# Fitting an antibody to a Vibrionaceae periplasmic protein

A leucine ends the chain of this target, a periplasmic protein from Vibrionaceae, and both halves of the starting antibody Fv gather around it. All structures here come from a model, and every effect on binding is predicted from them rather than measured.

Target sequence: MKKYLLIPILMLSFNAFAEVTKDDVNAMRKEVKAMTKEEVTAKHIELFEAVKADPSEKNCDAFGAFDKASLREKKIDLMDMEAQKRGYDVSMACL

Starting antibody: VH: QVQLVQSGAELKKPGSSVKVSCKASGYTFTKDRINWVKQAPGQGLEWIGRINAGSGTAHYNQDFKDKATLTVDKSTNTAYMELSSLRSEDTAVYYCARIDLGSNVDWGQGTLVTVSS VL: DIQMTQSPSTLSASVGDRVTITCKASENIDNYLSWYQQKPGKAPKLLIYGASILQTGVPSRFSGSGSGTDFTLTISSLQPDDFATYYCGQTYLNIWTFGQGTKVEVK

Residues are numbered sequentially along each chain, not by an antibody convention. Each mutant is compared with the parent sequence, the best design up to that point.

## Glutamine in place of light-chain Leu93

Leu93, in CDR-L3, rests against target Val20, Lys22 and Lys68. With glutamine, predicted affinity falls, so leucine stays. The new side chain only grazes Lys68, and light-chain Tyr32 loses contact with that lysine. A polar amide probably suits this patch of valine and lysine hydrocarbon poorly.

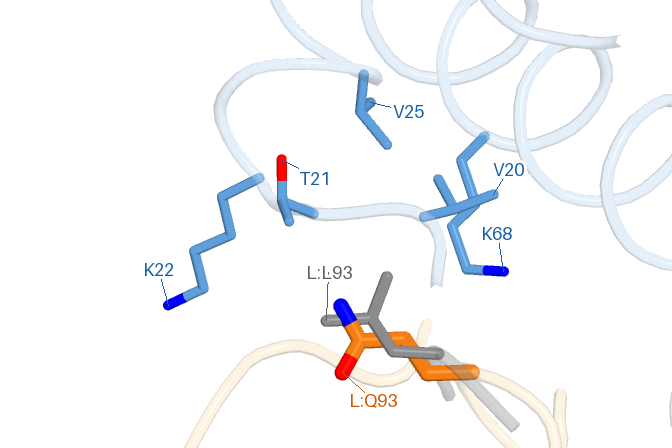
Glutamine (orange) replaces light-chain Leu93 (gray) near target Val20, Lys22 and Lys68 (blue). Each close-up shows one of several predicted models, with close polar atoms joined by dashes; the text follows the consensus of the predictions, so the two can differ.

## Phenylalanine in place of heavy-chain Arg33, tyrosine in place of light-chain Leu93

Arg33, in CDR-H1, forms a salt bridge with target Glu57, hydrogen-bonds to the Pro55 backbone and touches Cys94. Leu93 covers the patch just described. The pair is predicted to improve binding and becomes the parent sequence.

Phe33 lies against target Cys60, Cys94 and Leu95. Tyr93 covers target Val20, Lys22 and Val25, with hydrogen bonds to Arg72 and the Val20 backbone. Added nonpolar contact may outweigh the lost salt bridges, including one from light-chain Asp30 to target Arg72, but neither mutation can be credited alone.

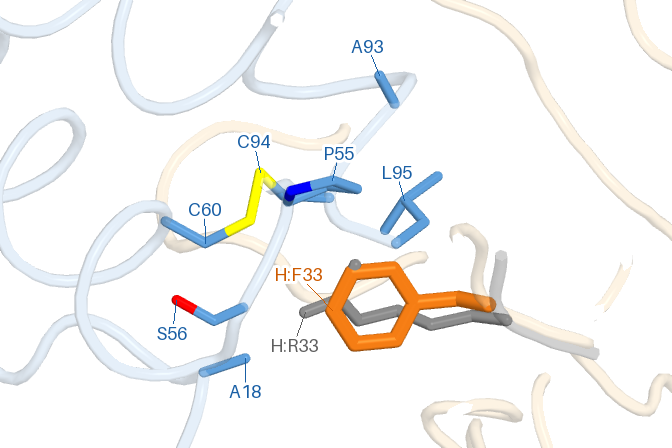
Phenylalanine replaces heavy-chain Arg33 near target Pro55, Cys60, Cys94 and Leu95.

## Phenylalanine in place of light-chain Tyr32

Tyr32, in CDR-L1, hydrogen-bonds to target Asp67 and nestles among Lys68, Leu71, Gly87, Tyr88 and Ser91. Computed binding holds steady, and tyrosine remains. Phenylalanine keeps the packing without the hydrogen bond, suggesting that the hydroxyl is dispensable.

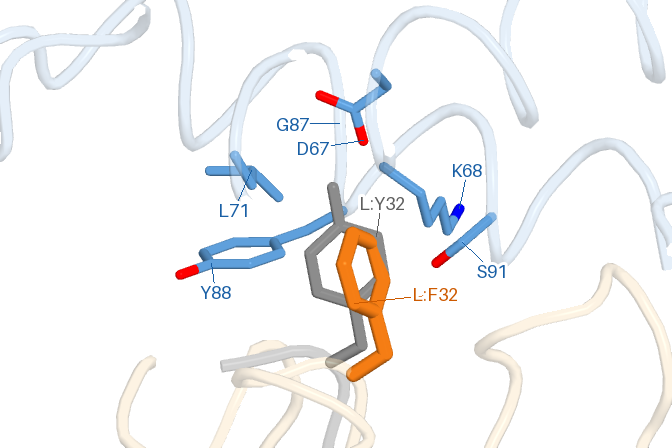
Phenylalanine replaces light-chain Tyr32 among target Asp67, Lys68, Leu71 and Tyr88.

## Aspartate in place of heavy-chain Ser103

Ser103, in CDR-H3, hydrogen-bonds to target Asp89. The mutation brings a large predicted loss and is dropped. Aspartate hardly touches Asp89, and repulsion between the two negative carboxylates is the likely cause.

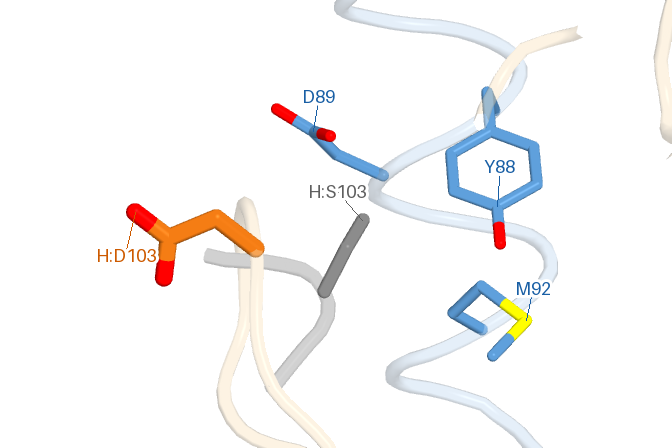
Aspartate replaces heavy-chain Ser103 beside target Tyr88, Asp89 and Met92.

## Threonine in place of heavy-chain Asn35

Asn35, in CDR-H1, leans on target Leu95 and hydrogen-bonds to its backbone. Predicted affinity rises, and threonine is carried forward. The bond survives, while new ones join heavy-chain Asn52 and light-chain Asn94 to the target backbone at Pro55 and Cys60, respectively. The shorter side chain may let neighboring loops settle differently.

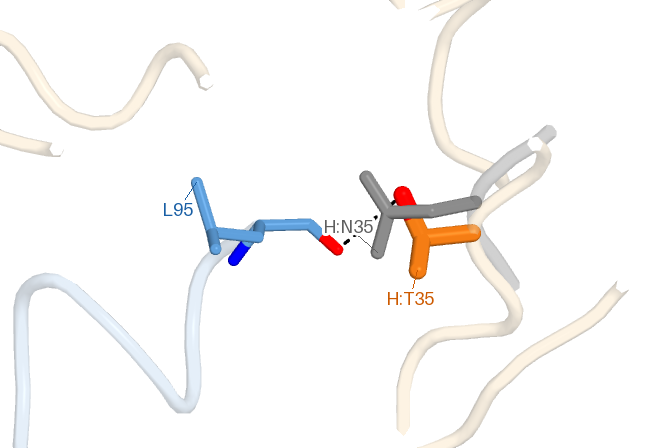
Threonine replaces heavy-chain Asn35 next to target Leu95.

## Proline in place of heavy-chain Gly102

Gly102, in CDR-H3, just brushes target Asp89. This mutant underperforms in silico, so glycine stays. Proline only skims target Lys85 and Asp89, while adjacent heavy-chain Leu101 loses target Phe48 and Val90. Proline's rigid backbone probably distorts the loop that positions this leucine.

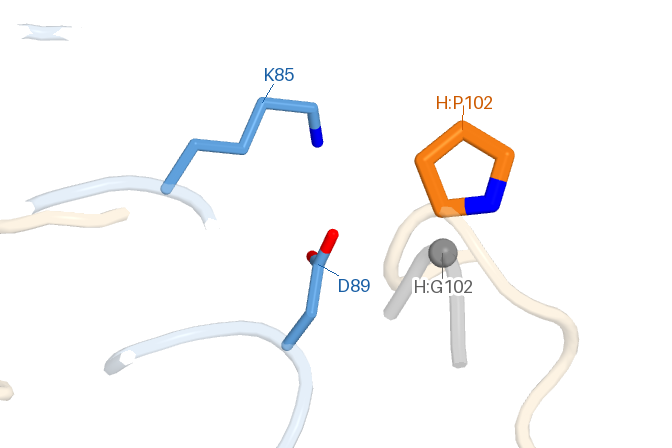
Proline replaces heavy-chain Gly102 near target Lys85 and Asp89.

## Valine in place of heavy-chain Thr57

Thr57, in CDR-H2, lies against target Glu57. Predicted affinity is about the same, and the parent sequence stands. Valine, similar in shape but lacking the hydroxyl, scarcely reaches Glu57, so that contact seems to matter little.

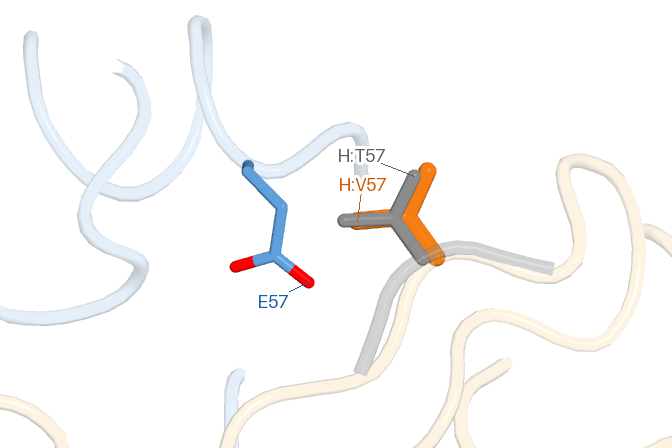
Valine replaces heavy-chain Thr57 beside target Glu57.

## Serine in place of light-chain Tyr32

Tyr32 spans the target helices carrying Lys68 and Tyr88 and bonds to Asp67. Computed binding goes down, and tyrosine is retained. Serine makes no lasting target contact. Since phenylalanine is tolerated, the ring appears to be what counts.

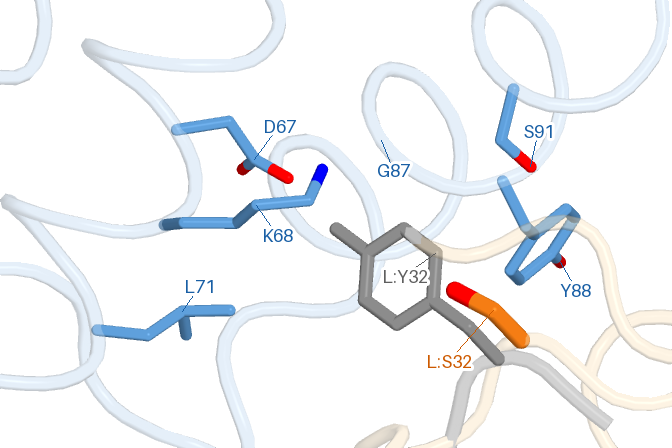
Serine replaces light-chain Tyr32 near target Asp67, Lys68, Tyr88 and Ser91.

## Aspartate in place of heavy-chain Thr35

Thr35 hydrogen-bonds to the backbone of target Leu95. There is no clear predicted gain or loss, so threonine stays. Aspartate merely grazes Leu95, and the antibody shifts. Heavy-chain Phe33 leaves target Glu57, Cys60 and Cys94, while heavy-chain Trp47 meets Leu95 and heavy-chain Arg50 bonds to the target backbone at Met92 and Ala93. These exchanges may roughly cancel.

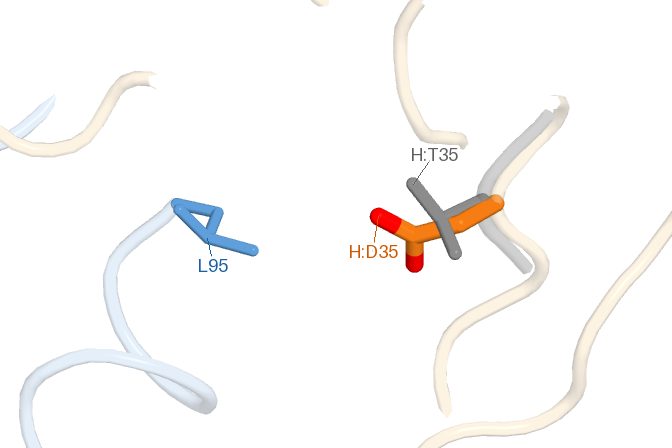
Aspartate replaces heavy-chain Thr35 near target Leu95, with the old antibody laid onto the new pose.

## Histidine in place of heavy-chain Thr57, methionine in place of heavy-chain Ser103

Thr57 touches target Glu57, while Ser103 bonds to target Asp89 and contacts Met92. Together the mutations leave computed binding level, and neither is kept. Histidine hydrogen-bonds to Glu57, and methionine lies along Asp89 and Met92. Serine's bond thus looks replaceable, at least in this pairing, which supports charge as the trouble with aspartate there.

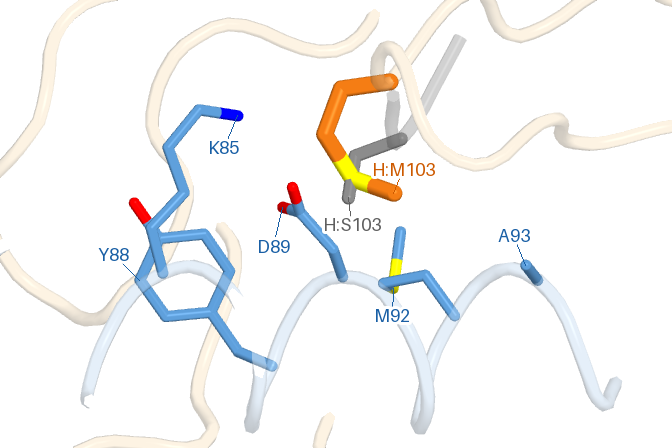
Methionine replaces heavy-chain Ser103 near target Tyr88, Asp89 and Met92.

## Phenylalanine in place of heavy-chain Ile99

Ile99, in CDR-H3, fits against target Met92, Ala93 and Leu95. The mutation is predicted to impair binding and is set aside. Phenylalanine keeps Met92 and Leu95 but misses Ala93, and light-chain Tyr32 loses target Leu71. The bulky, flat ring probably fits less well than branched isoleucine.

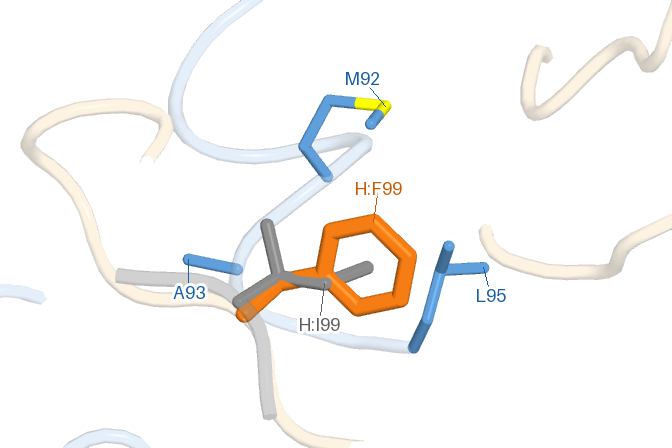
Phenylalanine replaces heavy-chain Ile99 among target Met92, Ala93 and Leu95.

## Alanine in place of light-chain Tyr49, glutamine in place of light-chain Tyr93

Framework Tyr49 contacts target Tyr88, and Tyr93 covers target Val20 and Lys22. Predicted affinity falls, so both tyrosines remain. Alanine still reaches Tyr88, but glutamine only skims target Glu19, Val20 and Lys68. This echoes the earlier glutamine mutant, although alanine may share the blame.

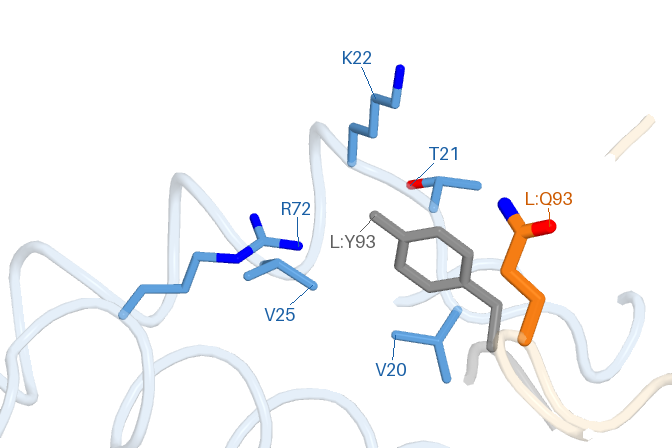
Glutamine replaces light-chain Tyr93 near target Val20, Lys22, Val25 and Arg72.

## Lysine in place of heavy-chain Ser55

Ser55, in CDR-H2, lightly touches target Glu57. The mutant roughly matches the parent sequence in silico and is not adopted. Lysine forms a salt bridge with target Asp54 and contacts Ser56. The cost of immobilizing and desolvating it may offset that attraction.

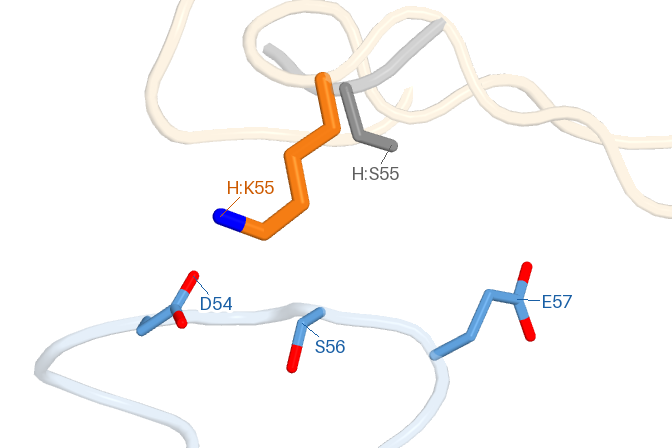
Lysine replaces heavy-chain Ser55 beside target Asp54, Ser56 and Glu57.

## Leucine in place of heavy-chain Thr57

Thr57 still rests on target Glu57. With leucine, predicted affinity hardly moves, and threonine stays. Leucine finds no stable partner, and heavy-chain Phe33 also loses Glu57, again suggesting that packing against this glutamate contributes little.

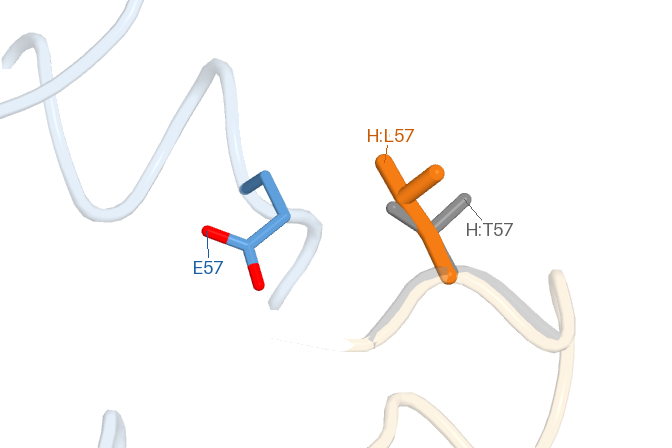
Leucine replaces heavy-chain Thr57 near target Glu57.

## Alanine in place of heavy-chain Gly102, asparagine in place of light-chain Ser34

Gly102 brushes target Asp89, and Ser34, in CDR-L1, brushes target Met92. Computed binding is essentially unchanged, and the parent sequence stands. Both contacts remain marginal. Apparently the heavy-chain loop can accept a methyl group here more readily than proline's constraint.

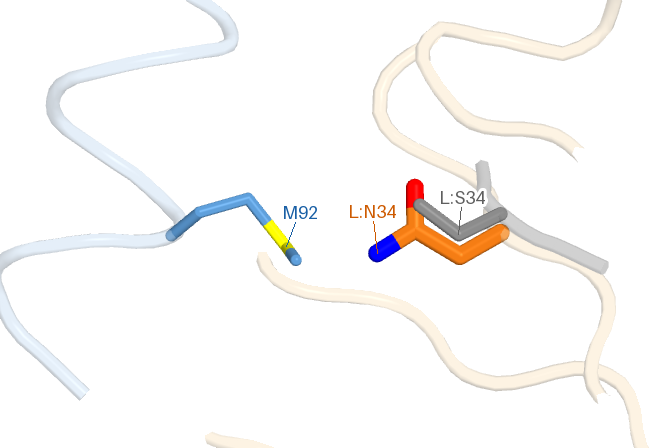
Asparagine replaces light-chain Ser34 next to target Met92.

## Leucine in place of heavy-chain Phe33

Phe33 now covers target Pro55, Glu57, Cys60 and Cys94. The mutation is predicted to be about neutral, and phenylalanine is retained. Leucine holds only Pro55 and Cys94, so a smaller hydrophobic side chain seems sufficient.

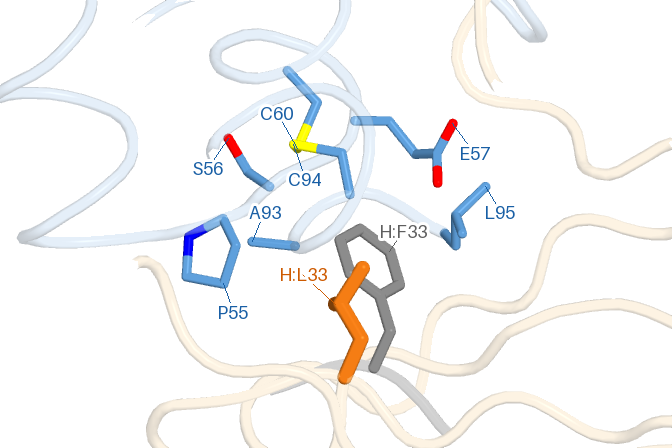
Leucine replaces heavy-chain Phe33 near target Pro55, Glu57, Cys60 and Cys94.

## Glycine in place of light-chain Asn31

Asn31, in CDR-L1, hydrogen-bonds to target Gln84. Computed binding goes up, and glycine is kept. It gives up that bond and only grazes target Tyr88, but light-chain Leu46 now meets target Met92, and light-chain Tyr49 hydrogen-bonds to target Lys85. Glycine's own contacts do not explain the gain; it may let the light chain seat more closely.

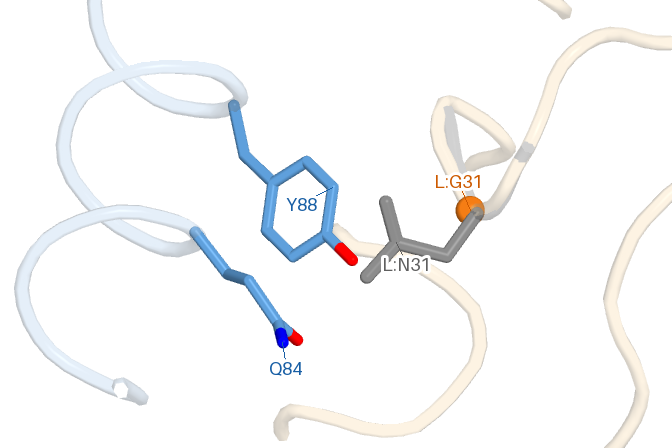
Glycine replaces light-chain Asn31 near target Gln84 and Tyr88.

## What this target wants from a binder

The best design overall is: VH: QVQLVQSGAELKKPGSSVKVSCKASGYTFTKDFITWVKQAPGQGLEWIGRINAGSGTAHYNQDFKDKATLTVDKSTNTAYMELSSLRSEDTAVYYCARIDLGSNVDWGQGTLVTVSS VL: DIQMTQSPSTLSASVGDRVTITCKASENIDGYLSWYQQKPGKAPKLLIYGASILQTGVPSRFSGSGSGTDFTLTISSLQPDDFATYYCGQTYYNIWTFGQGTKVEVK

It carries heavy-chain Phe33 and Thr35 with light-chain Gly31 and Tyr93, for a large predicted gain over the start.

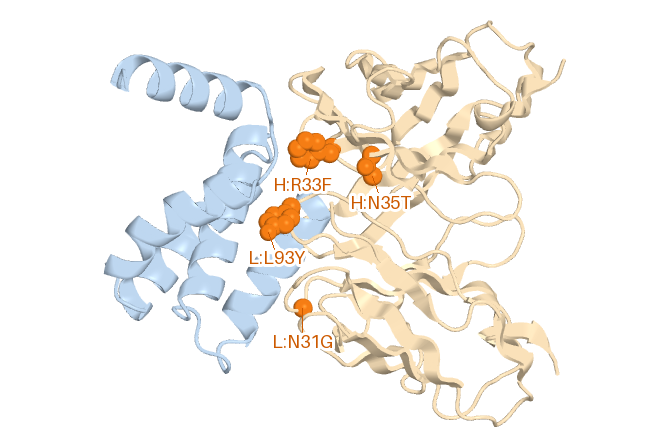
The final complex shows the target in pale blue, the antibody in pale orange and the changed side chains as orange spheres.

The predictions favor nonpolar cover for the target's C-terminal end. Heavy-chain Ile99 and light-chain Trp96 flank target Leu95, while heavy-chain Thr35 hydrogen-bonds to its backbone. Phenylalanine or leucine at heavy-chain position 33 covers target Pro55 and Cys94, and heavy-chain Leu101 reaches target Phe48 and Val90.

On the light chain, they favor an aromatic ring at position 32, glycine beside it at 31, and a large side chain with a hydrophobic face, such as tyrosine, at 93.

They disfavor negative charge at heavy-chain position 103, opposite target Asp89, most of all. Proline at heavy-chain 102, phenylalanine at heavy-chain 99, serine at light-chain 32 and glutamine at light-chain 93 also bring predicted losses. Heavy-chain positions 55 and 57 tolerate the mutations tried, but new polar contacts there bring no clear predicted gain.